Our target was a DUF2116 family Zn-ribbon domain-containing protein from Pedobacter, or possibly one domain of it: MNTNQYHLISDNCAFCNKPLHGRSDQRFCNDTCRNTYNRNIRKAERVPPHQNSKQIFEILKKNYEILKKNSHPGVIVDHNRHQHYAIDDFYATGINTKFITSIHIDEAGDSWNCVFDRGYYMDFEQVIVKDFPEQTDIF

We started from this minibinder of 67 residues: QPPFMSQEEQRKLNRSLKRIFQRYEAGASDEEIADRLRELLREVEPYAASGNPGVELRYQLYAGLAQ

Here is the predicted structure of the unmutated complex.
Amino acid sequence: MNTNQYHLISDNCAFCNKPLHGRSDQRFCNDTCRNTYNRNIRKAERVPPHQNSKQIFEILKKNYEILKKNSHPGVIVDHNRHQHYAIDDFYATGINTKFITSIHIDEAGDSWNCVFDRGYYMDFEQVIVKDFPEQTDIF
Amino acid sequence: QPPFMSQEEQRKLNRSLKRIFQRYEAGASDEEIADRLRELLREVEPYAASGNPGVELRYQLYAGLAQ
Repeated sequence: MNTNQYHLISDNCAFCNKPLHGRSDQRFCNDTCRNTYNRNIRKAERVPPHQNSKQIFEILKKNYEILKKNSHPGVIVDHNRHQHYAIDDFYATGINTKFITSIHIDEAGDSWNCVFDRGYYMDFEQVIVKDFPEQTDIF
Repeated sequence: QPPFMSQEEQRKLNRSLKRIFQRYEAGASDEEIADRLRELLREVEPYAASGNPGVELRYQLYAGLAQ
């Protein structure tokens, strides 16, 4: 990753990302790139402002309900009330792993994918699901 | 260097998203929801180039919501 490319250097076309051959205030390499970019922006502006948020919130709501339910096939609940799944059983719940609200790094350095105050850890062997009340608490 | 977003700041954003979700569940107008989500996107945008996976994922989520 190169953070300088996002803030200090603007030498590439905003649409095709090819190097620009002009003044430093030029944003596009040609009229086609500019017109395509602007057309895509105008298309996005014509979408009702709530349409994507409603769809995404419904996916997040479904994910959250999946993570809270203790009765999915194959789930094992341990003595700490954490849920354990085999990988295939977790995916069989219908979870959409592309939609989470945050990533929490625990004290051991492990990454947890959180939907609000419920999160899961996934490695090669298993998935563990537990509560993270601090993800939504005020403190 | 791009600004670093602490885990406390990330939790504050998660609370803000949950409050927006609660407004959605309570029947708030779609325009109110979209406006609140655009504000949240603006709060994350300065951090988008940080390379922090949690921040990058939030930016992609909120950017998808803004479409």

The site had three main parts. One target helix offered Ile56, Phe57 and Leu60, bordered by the polar Ser53, Glu58 and Lys61. A strand contributed Thr101 and Ile103, joined by Phe116 from a loop, and the end of the chain added Glu134 through Phe139. Every structure and effect I describe was computed, not measured. Each step was made on the best binder so far, which I call the working design. At the outset, it had no reliable placement on the target.

The first step, isoleucine 20 to leucine, was likely a wash. This swap in the binder's first helix moved a branch of the side chain while keeping its size and hydrophobicity. Neither version settled on the target, so there were no contacts to compare, and Ile20 stayed.

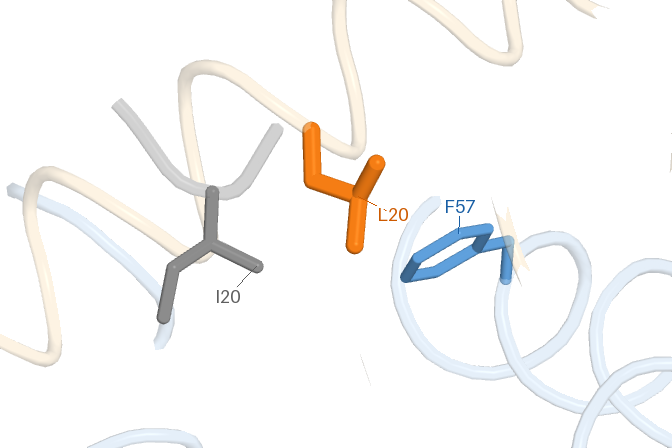
Isoleucine 20 to leucine beside the target's Phe57, with the old side chain in gray, the new one in orange and the target in blue. Only one of the repeated predictions is pictured each time, with dashes for its possible hydrogen bonds; the text goes by what most predictions agree on, which may be fewer bonds.

For tyrosine 24 to serine with asparagine 52 to aspartate, binding was expected to fall. The first helix lost an aromatic ring, and a loop gained a negative charge. With no dependable pose before or after, contacts could not explain the decline, and we kept the starting sequence.

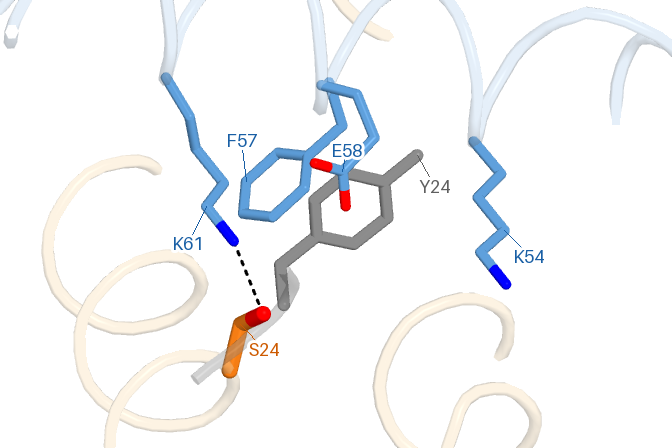
Tyrosine 24 to serine, with the target's Lys54, Phe57, Glu58 and Lys61.

When lysine 18 to valine was introduced, predicted binding improved greatly. A well-defined complex appeared, in which Val18, on the first helix, rested against the target's Phe116 and Thr136. Lysine is long, flexible and costly to bury, whereas valine is compact and nonpolar, so it probably made a better neighbor for an aromatic ring and a threonine methyl group. This substitution came alone, so the credit was its own, and it entered the working design.

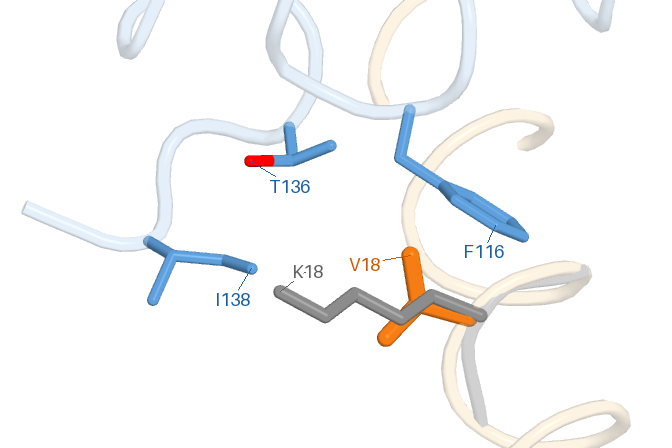
Lysine 18 to valine, superimposed beside the target's Phe116, Thr136 and Ile138.

Next came arginine 15 to leucine with alanine 48 to asparagine, and predicted affinity dropped far below that of the working design. Arg15 had lain against the target's Thr136, one helical turn from the binder's Val18, while Ala48 in the second helix had no consistent partner. The variant lost its defined pose. Perhaps arginine's reach and polar tip suited that edge of the site, but the two substitutions could not be separated.

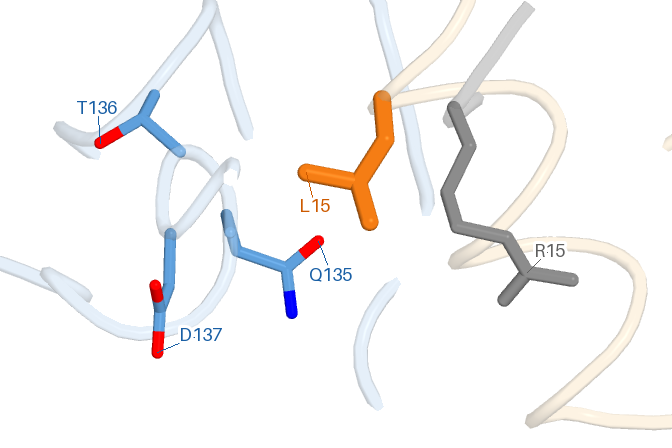
Arginine 15 to leucine, with the target's Gln135, Thr136 and Asp137.

If you changed isoleucine 33 to phenylalanine and glycine 64 to proline, computed binding went down steeply. Ile33 in the second helix had grazed the target's Phe57, and Gly64 in the third had brushed the target's Ser53 and Ile56. Afterwards the binder could not be placed with confidence. Proline lacks the backbone hydrogen a helix needs, and phenylalanine demands more room, so either could have been responsible.

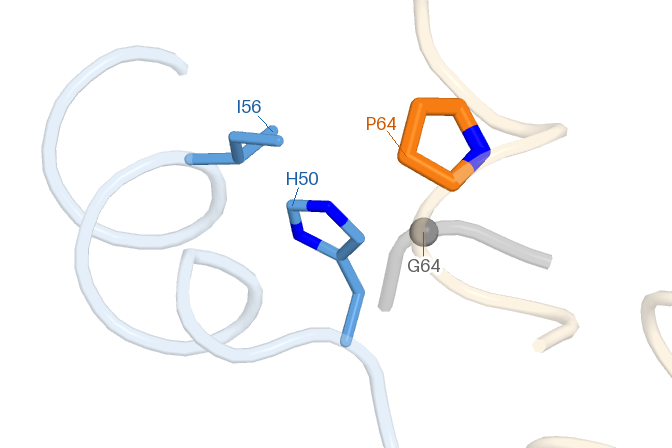
Glycine 64 to proline, with the target's His50 and Ile56.

Relative to the working design, isoleucine 33 to threonine with alanine 48 to leucine seemed, in the prediction, to strongly disfavor complex formation. Threonine put a hydroxyl where a hydrocarbon had lightly met the target's Phe57, and leucine added bulk at a position without a steady contact. No clear pose survived. Positions 33 and 48 had now each fared badly twice, though always alongside another substitution.

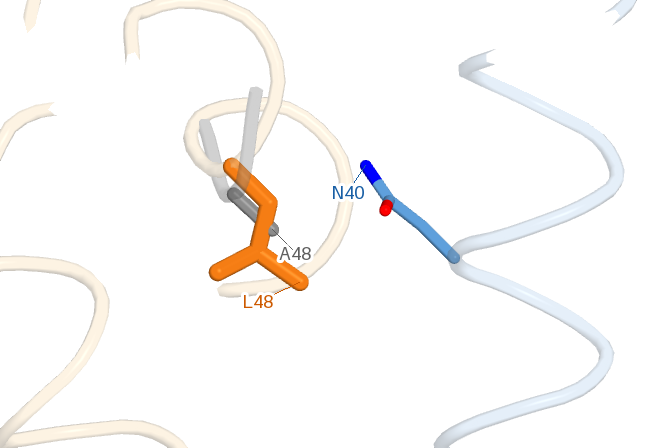
Alanine 48 to leucine, superimposed near the target's Asn40.

Tyrosine 24 to lysine with glycine 64 to alanine was predicted to be an improvement. Tyr24 had leaned on the target's Lys54, Phe57 and Glu58, with a hydrogen bond to Glu58; Lys24 kept only the Phe57 contact. Ala64 retained glycine's light touch on the target's Ser53 and Ile56 and also just reached its His50.

Meanwhile, the pose shifted. The binder's Phe21 and Leu61 both gained contact with the target's Leu60, and the backbone of the binder's Leu65 formed a hydrogen bond to the target's Ser53. Removing the rigid ring may have let the binder reseat, and alanine may have steadied the third helix. Neither was tested alone, and both joined Val18 in the working design.

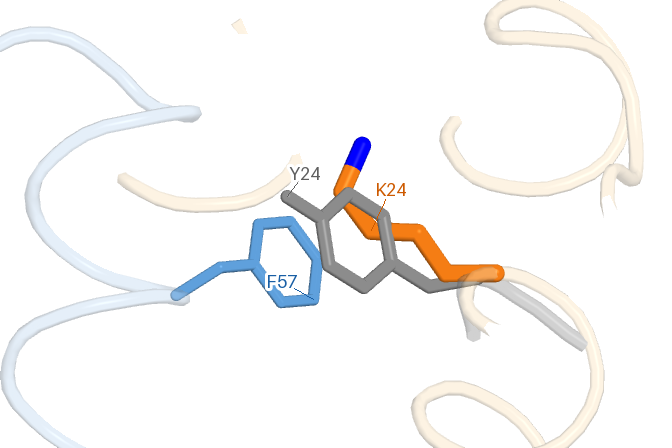
Tyrosine 24 to lysine, superimposed beside the target's Phe57.

For alanine 49 to isoleucine with glutamate 56 to aspartate, binding was expected to fall sharply. Ala49, in the loop after the second helix, had only skimmed the target's Tyr37, and Glu56 in the third helix had no lasting contact. The variant had no trustworthy pose. Isoleucine may have crowded the loop, while aspartate generally supports a helix less well than glutamate.

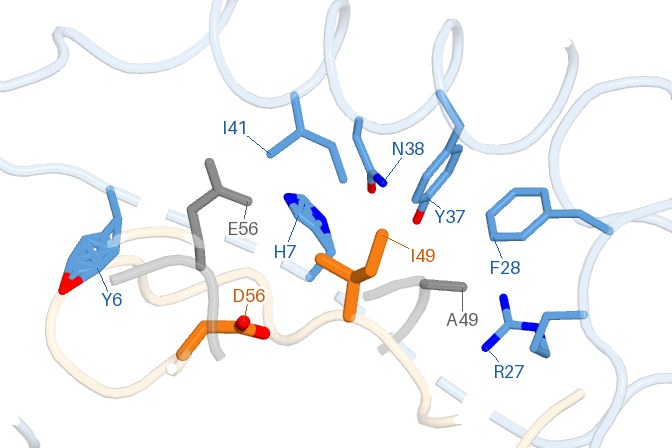
Alanine 49 to isoleucine and glutamate 56 to aspartate, superimposed among target residues including Tyr6, Arg27, Phe28 and Tyr37.

When glutamine 1 to methionine and alanine 49 to threonine were introduced, modelled binding was greatly weakened. Gln1, at the binder's tip, had made no regular contact, whereas threonine again put a branched side chain where alanine had approached the target's Tyr37. The placement became uncertain. Position 49 was the common thread with the previous step, although methionine could have contributed.

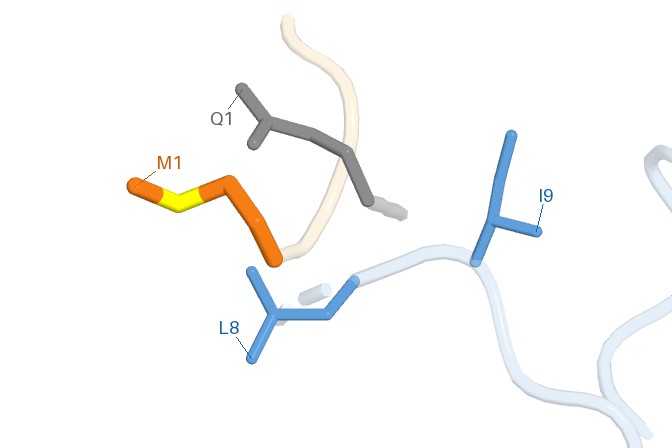
Glutamine 1 to methionine, superimposed near the target's Leu8 and Ile9.

Then came proline 3 to leucine with asparagine 14 to arginine, and predicted affinity decreased by a wide margin. Pro3 had no stable partner, but Asn14 in the first helix had nestled against the target's Gln135, hydrogen bonding to both its backbone and its side chain. Such bonds depend on distance and direction, and the much longer arginine probably could not reproduce them. That would account for the loss of a defined pose, though Leu3 could not be cleared.

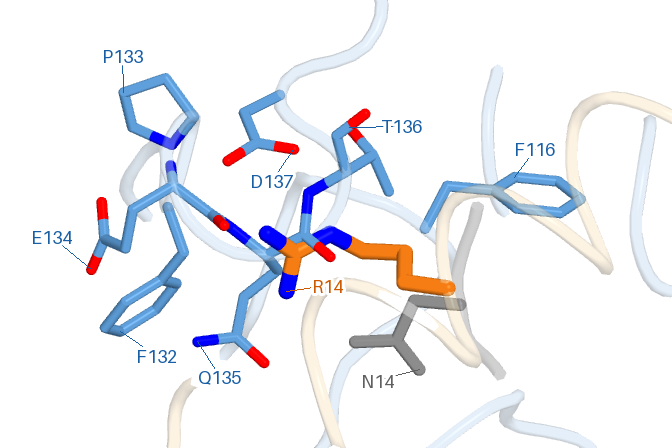
Asparagine 14 to arginine, superimposed beside the target's Phe116 and Phe132 through Asp137.

If you changed glutamine 1 to valine and glycine 51 to tyrosine, predicted binding went far down. Neither loop residue had consistently touched the target, so the contacts did not explain why the pose was lost. One possibility was that the loop needed a backbone shape that glycine adopts more easily than tyrosine.

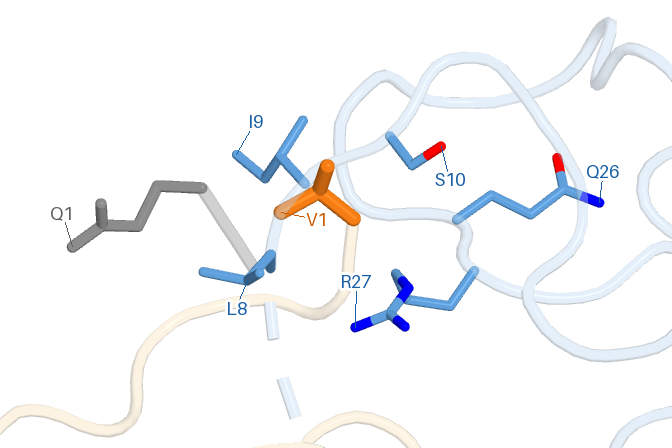
Glutamine 1 to valine, superimposed near the target's Leu8, Ile9, Ser10, Gln26 and Arg27.

Relative to the working design, alanine 49 to leucine was predicted to strongly disfavor the complex. The faint contact with the target's Tyr37 gave way to no reliable pose, and this time there was no second substitution to blame. Isoleucine, threonine and leucine differ in polarity and branching, but all are larger than alanine. The simplest inference was that this position had little room to spare.

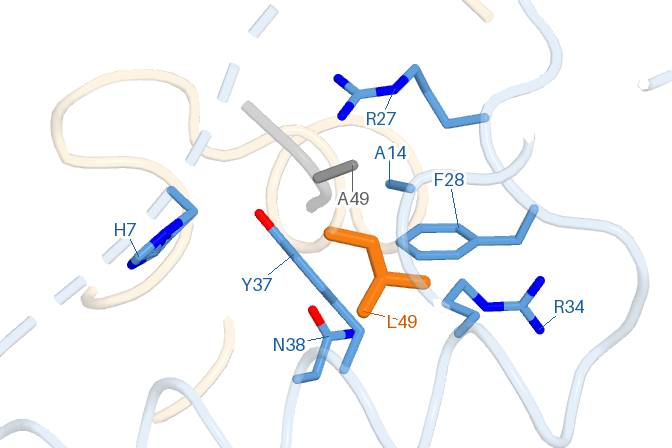
Alanine 49 to leucine, superimposed among target residues including Phe28, Arg34, Tyr37 and Asn38.

Glutamine 1 to proline with phenylalanine 21 to tyrosine was likely a major setback. Unlike the unengaged Gln1, Phe21 on the first helix had been surrounded by the target's Phe57, Leu60, Lys61 and Phe116. The variant found no convincing placement. Tyrosine adds only a hydroxyl, but in a largely nonpolar pocket that group needs both space and a hydrogen-bond partner. This made it the likelier cause, without proving it.

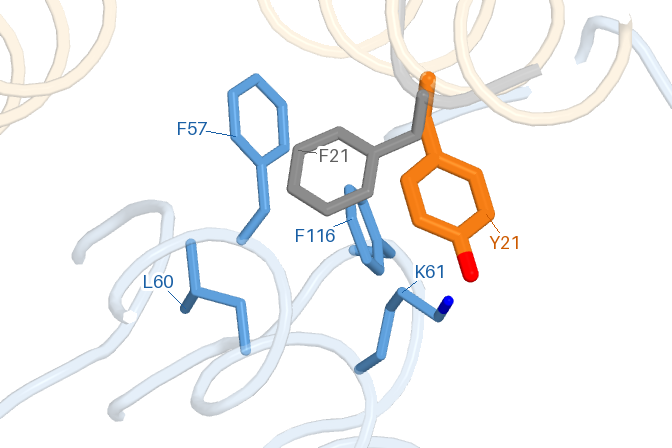
Phenylalanine 21 to tyrosine, superimposed among the target's Phe57, Leu60, Lys61 and Phe116.

For leucine 37 to tryptophan, binding was expected to fall a long way. Leu37, on the second helix, had made glancing contact with the target's Phe57, and with tryptophan there was no settled complex. The large indole may have obstructed the target or disturbed packing between the binder's own helices. A light contact evidently did not guarantee a cavity to fill.

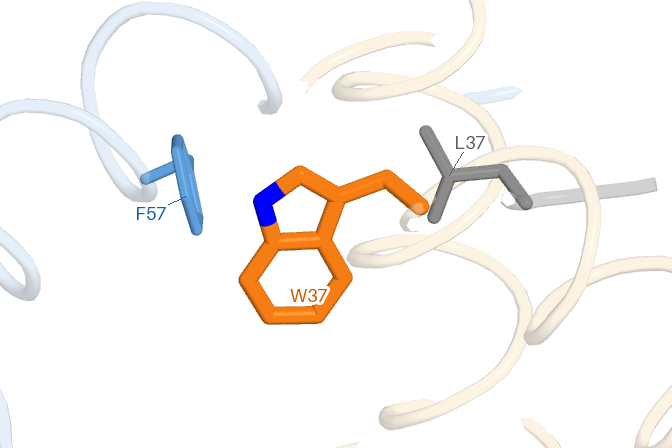
Leucine 37 to tryptophan, with the target's Phe57.

When proline 53 to leucine was introduced, computed binding was severely weakened. Pro53 sat at the start of the third helix, just reaching the target's Ile103, and its replacement left the pose unresolved. Proline often suits the first turn of a helix, so leucine may have loosened that geometry or simply been too bulky.

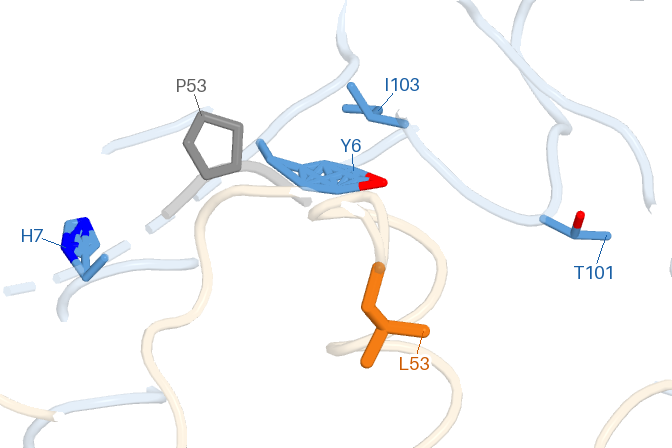
Proline 53 to leucine, superimposed near the target's Tyr6, His7, Thr101 and Ile103.

With glutamine 10 to methionine and serine 50 to asparagine, predicted affinity fell far below that of the working design. Gln10 in the first helix had brushed the target's Ile103, and Ser50 in the loop had no regular partner. The variant could not be reliably positioned, and such sparse contacts did not say why.

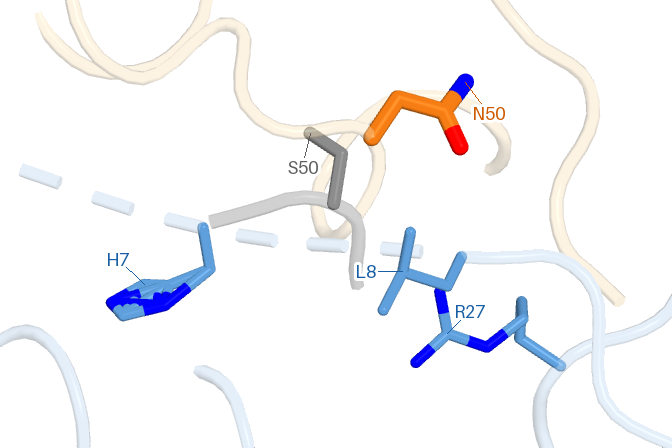
Serine 50 to asparagine, superimposed near the target's His7, Leu8 and Arg27.

The best design overall therefore carried lysine 18 to valine, tyrosine 24 to lysine and glycine 64 to alanine. It had a confidently modelled interface and was predicted to bind far better than the start.

Its sequence was: QPPFMSQEEQRKLNRSLVRIFQRKEAGASDEEIADRLRELLREVEPYAASGNPGVELRYQLYAALAQ

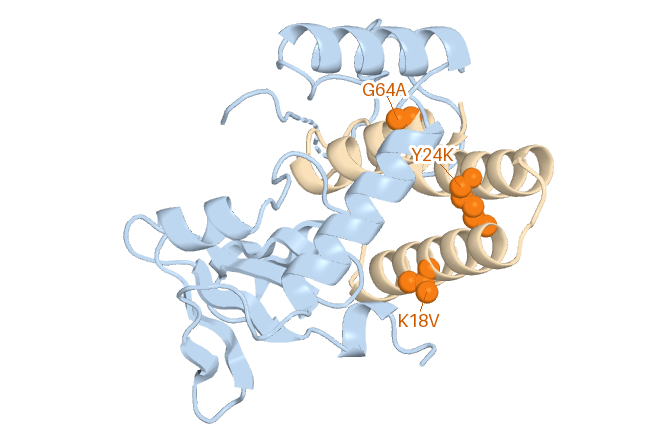
The whole final complex, with the target in pale blue, the binder in pale orange and the side chains that differ from the start as orange spheres.

So what did this target want? The predictions favored a nonpolar face on the binder's first helix: a compact valine at 18 against the target's Phe116 and Thr136, Leu17 against its Thr101 and Phe116, and Phe21 among its Phe57, Leu60, Lys61 and Phe116. The binder's Ile20, Lys24 and Ile33 gathered around that same Phe57. From the third helix, Leu57, Leu61 and Leu65 extended the hydrophobic surface from the target's strand to its helix. Lysine at 24 and alanine at 64 were favored as a pair.

Polar residues completed the modelled interface. The short amide of Asn14 hydrogen bonded to the target's Gln135, and the binder's long Arg11 and Arg15 lay along the target's tail. The binder's Glu25 made a salt bridge to the target's Lys61, though it also sat near the like charge of the target's Glu58.

The predictions argued most directly against lysine at 18, tryptophan at 37, leucine at 53 and extra bulk at 49. Less certainly, because the evidence came from paired substitutions, they discouraged a hydroxyl on Phe21, proline at 64, and replacing Asn14, Arg15, Ile33 or Gly51. Overall, they favored close nonpolar packing at the center, polar partners at the rim, and small residues in the loop between the second and third helices.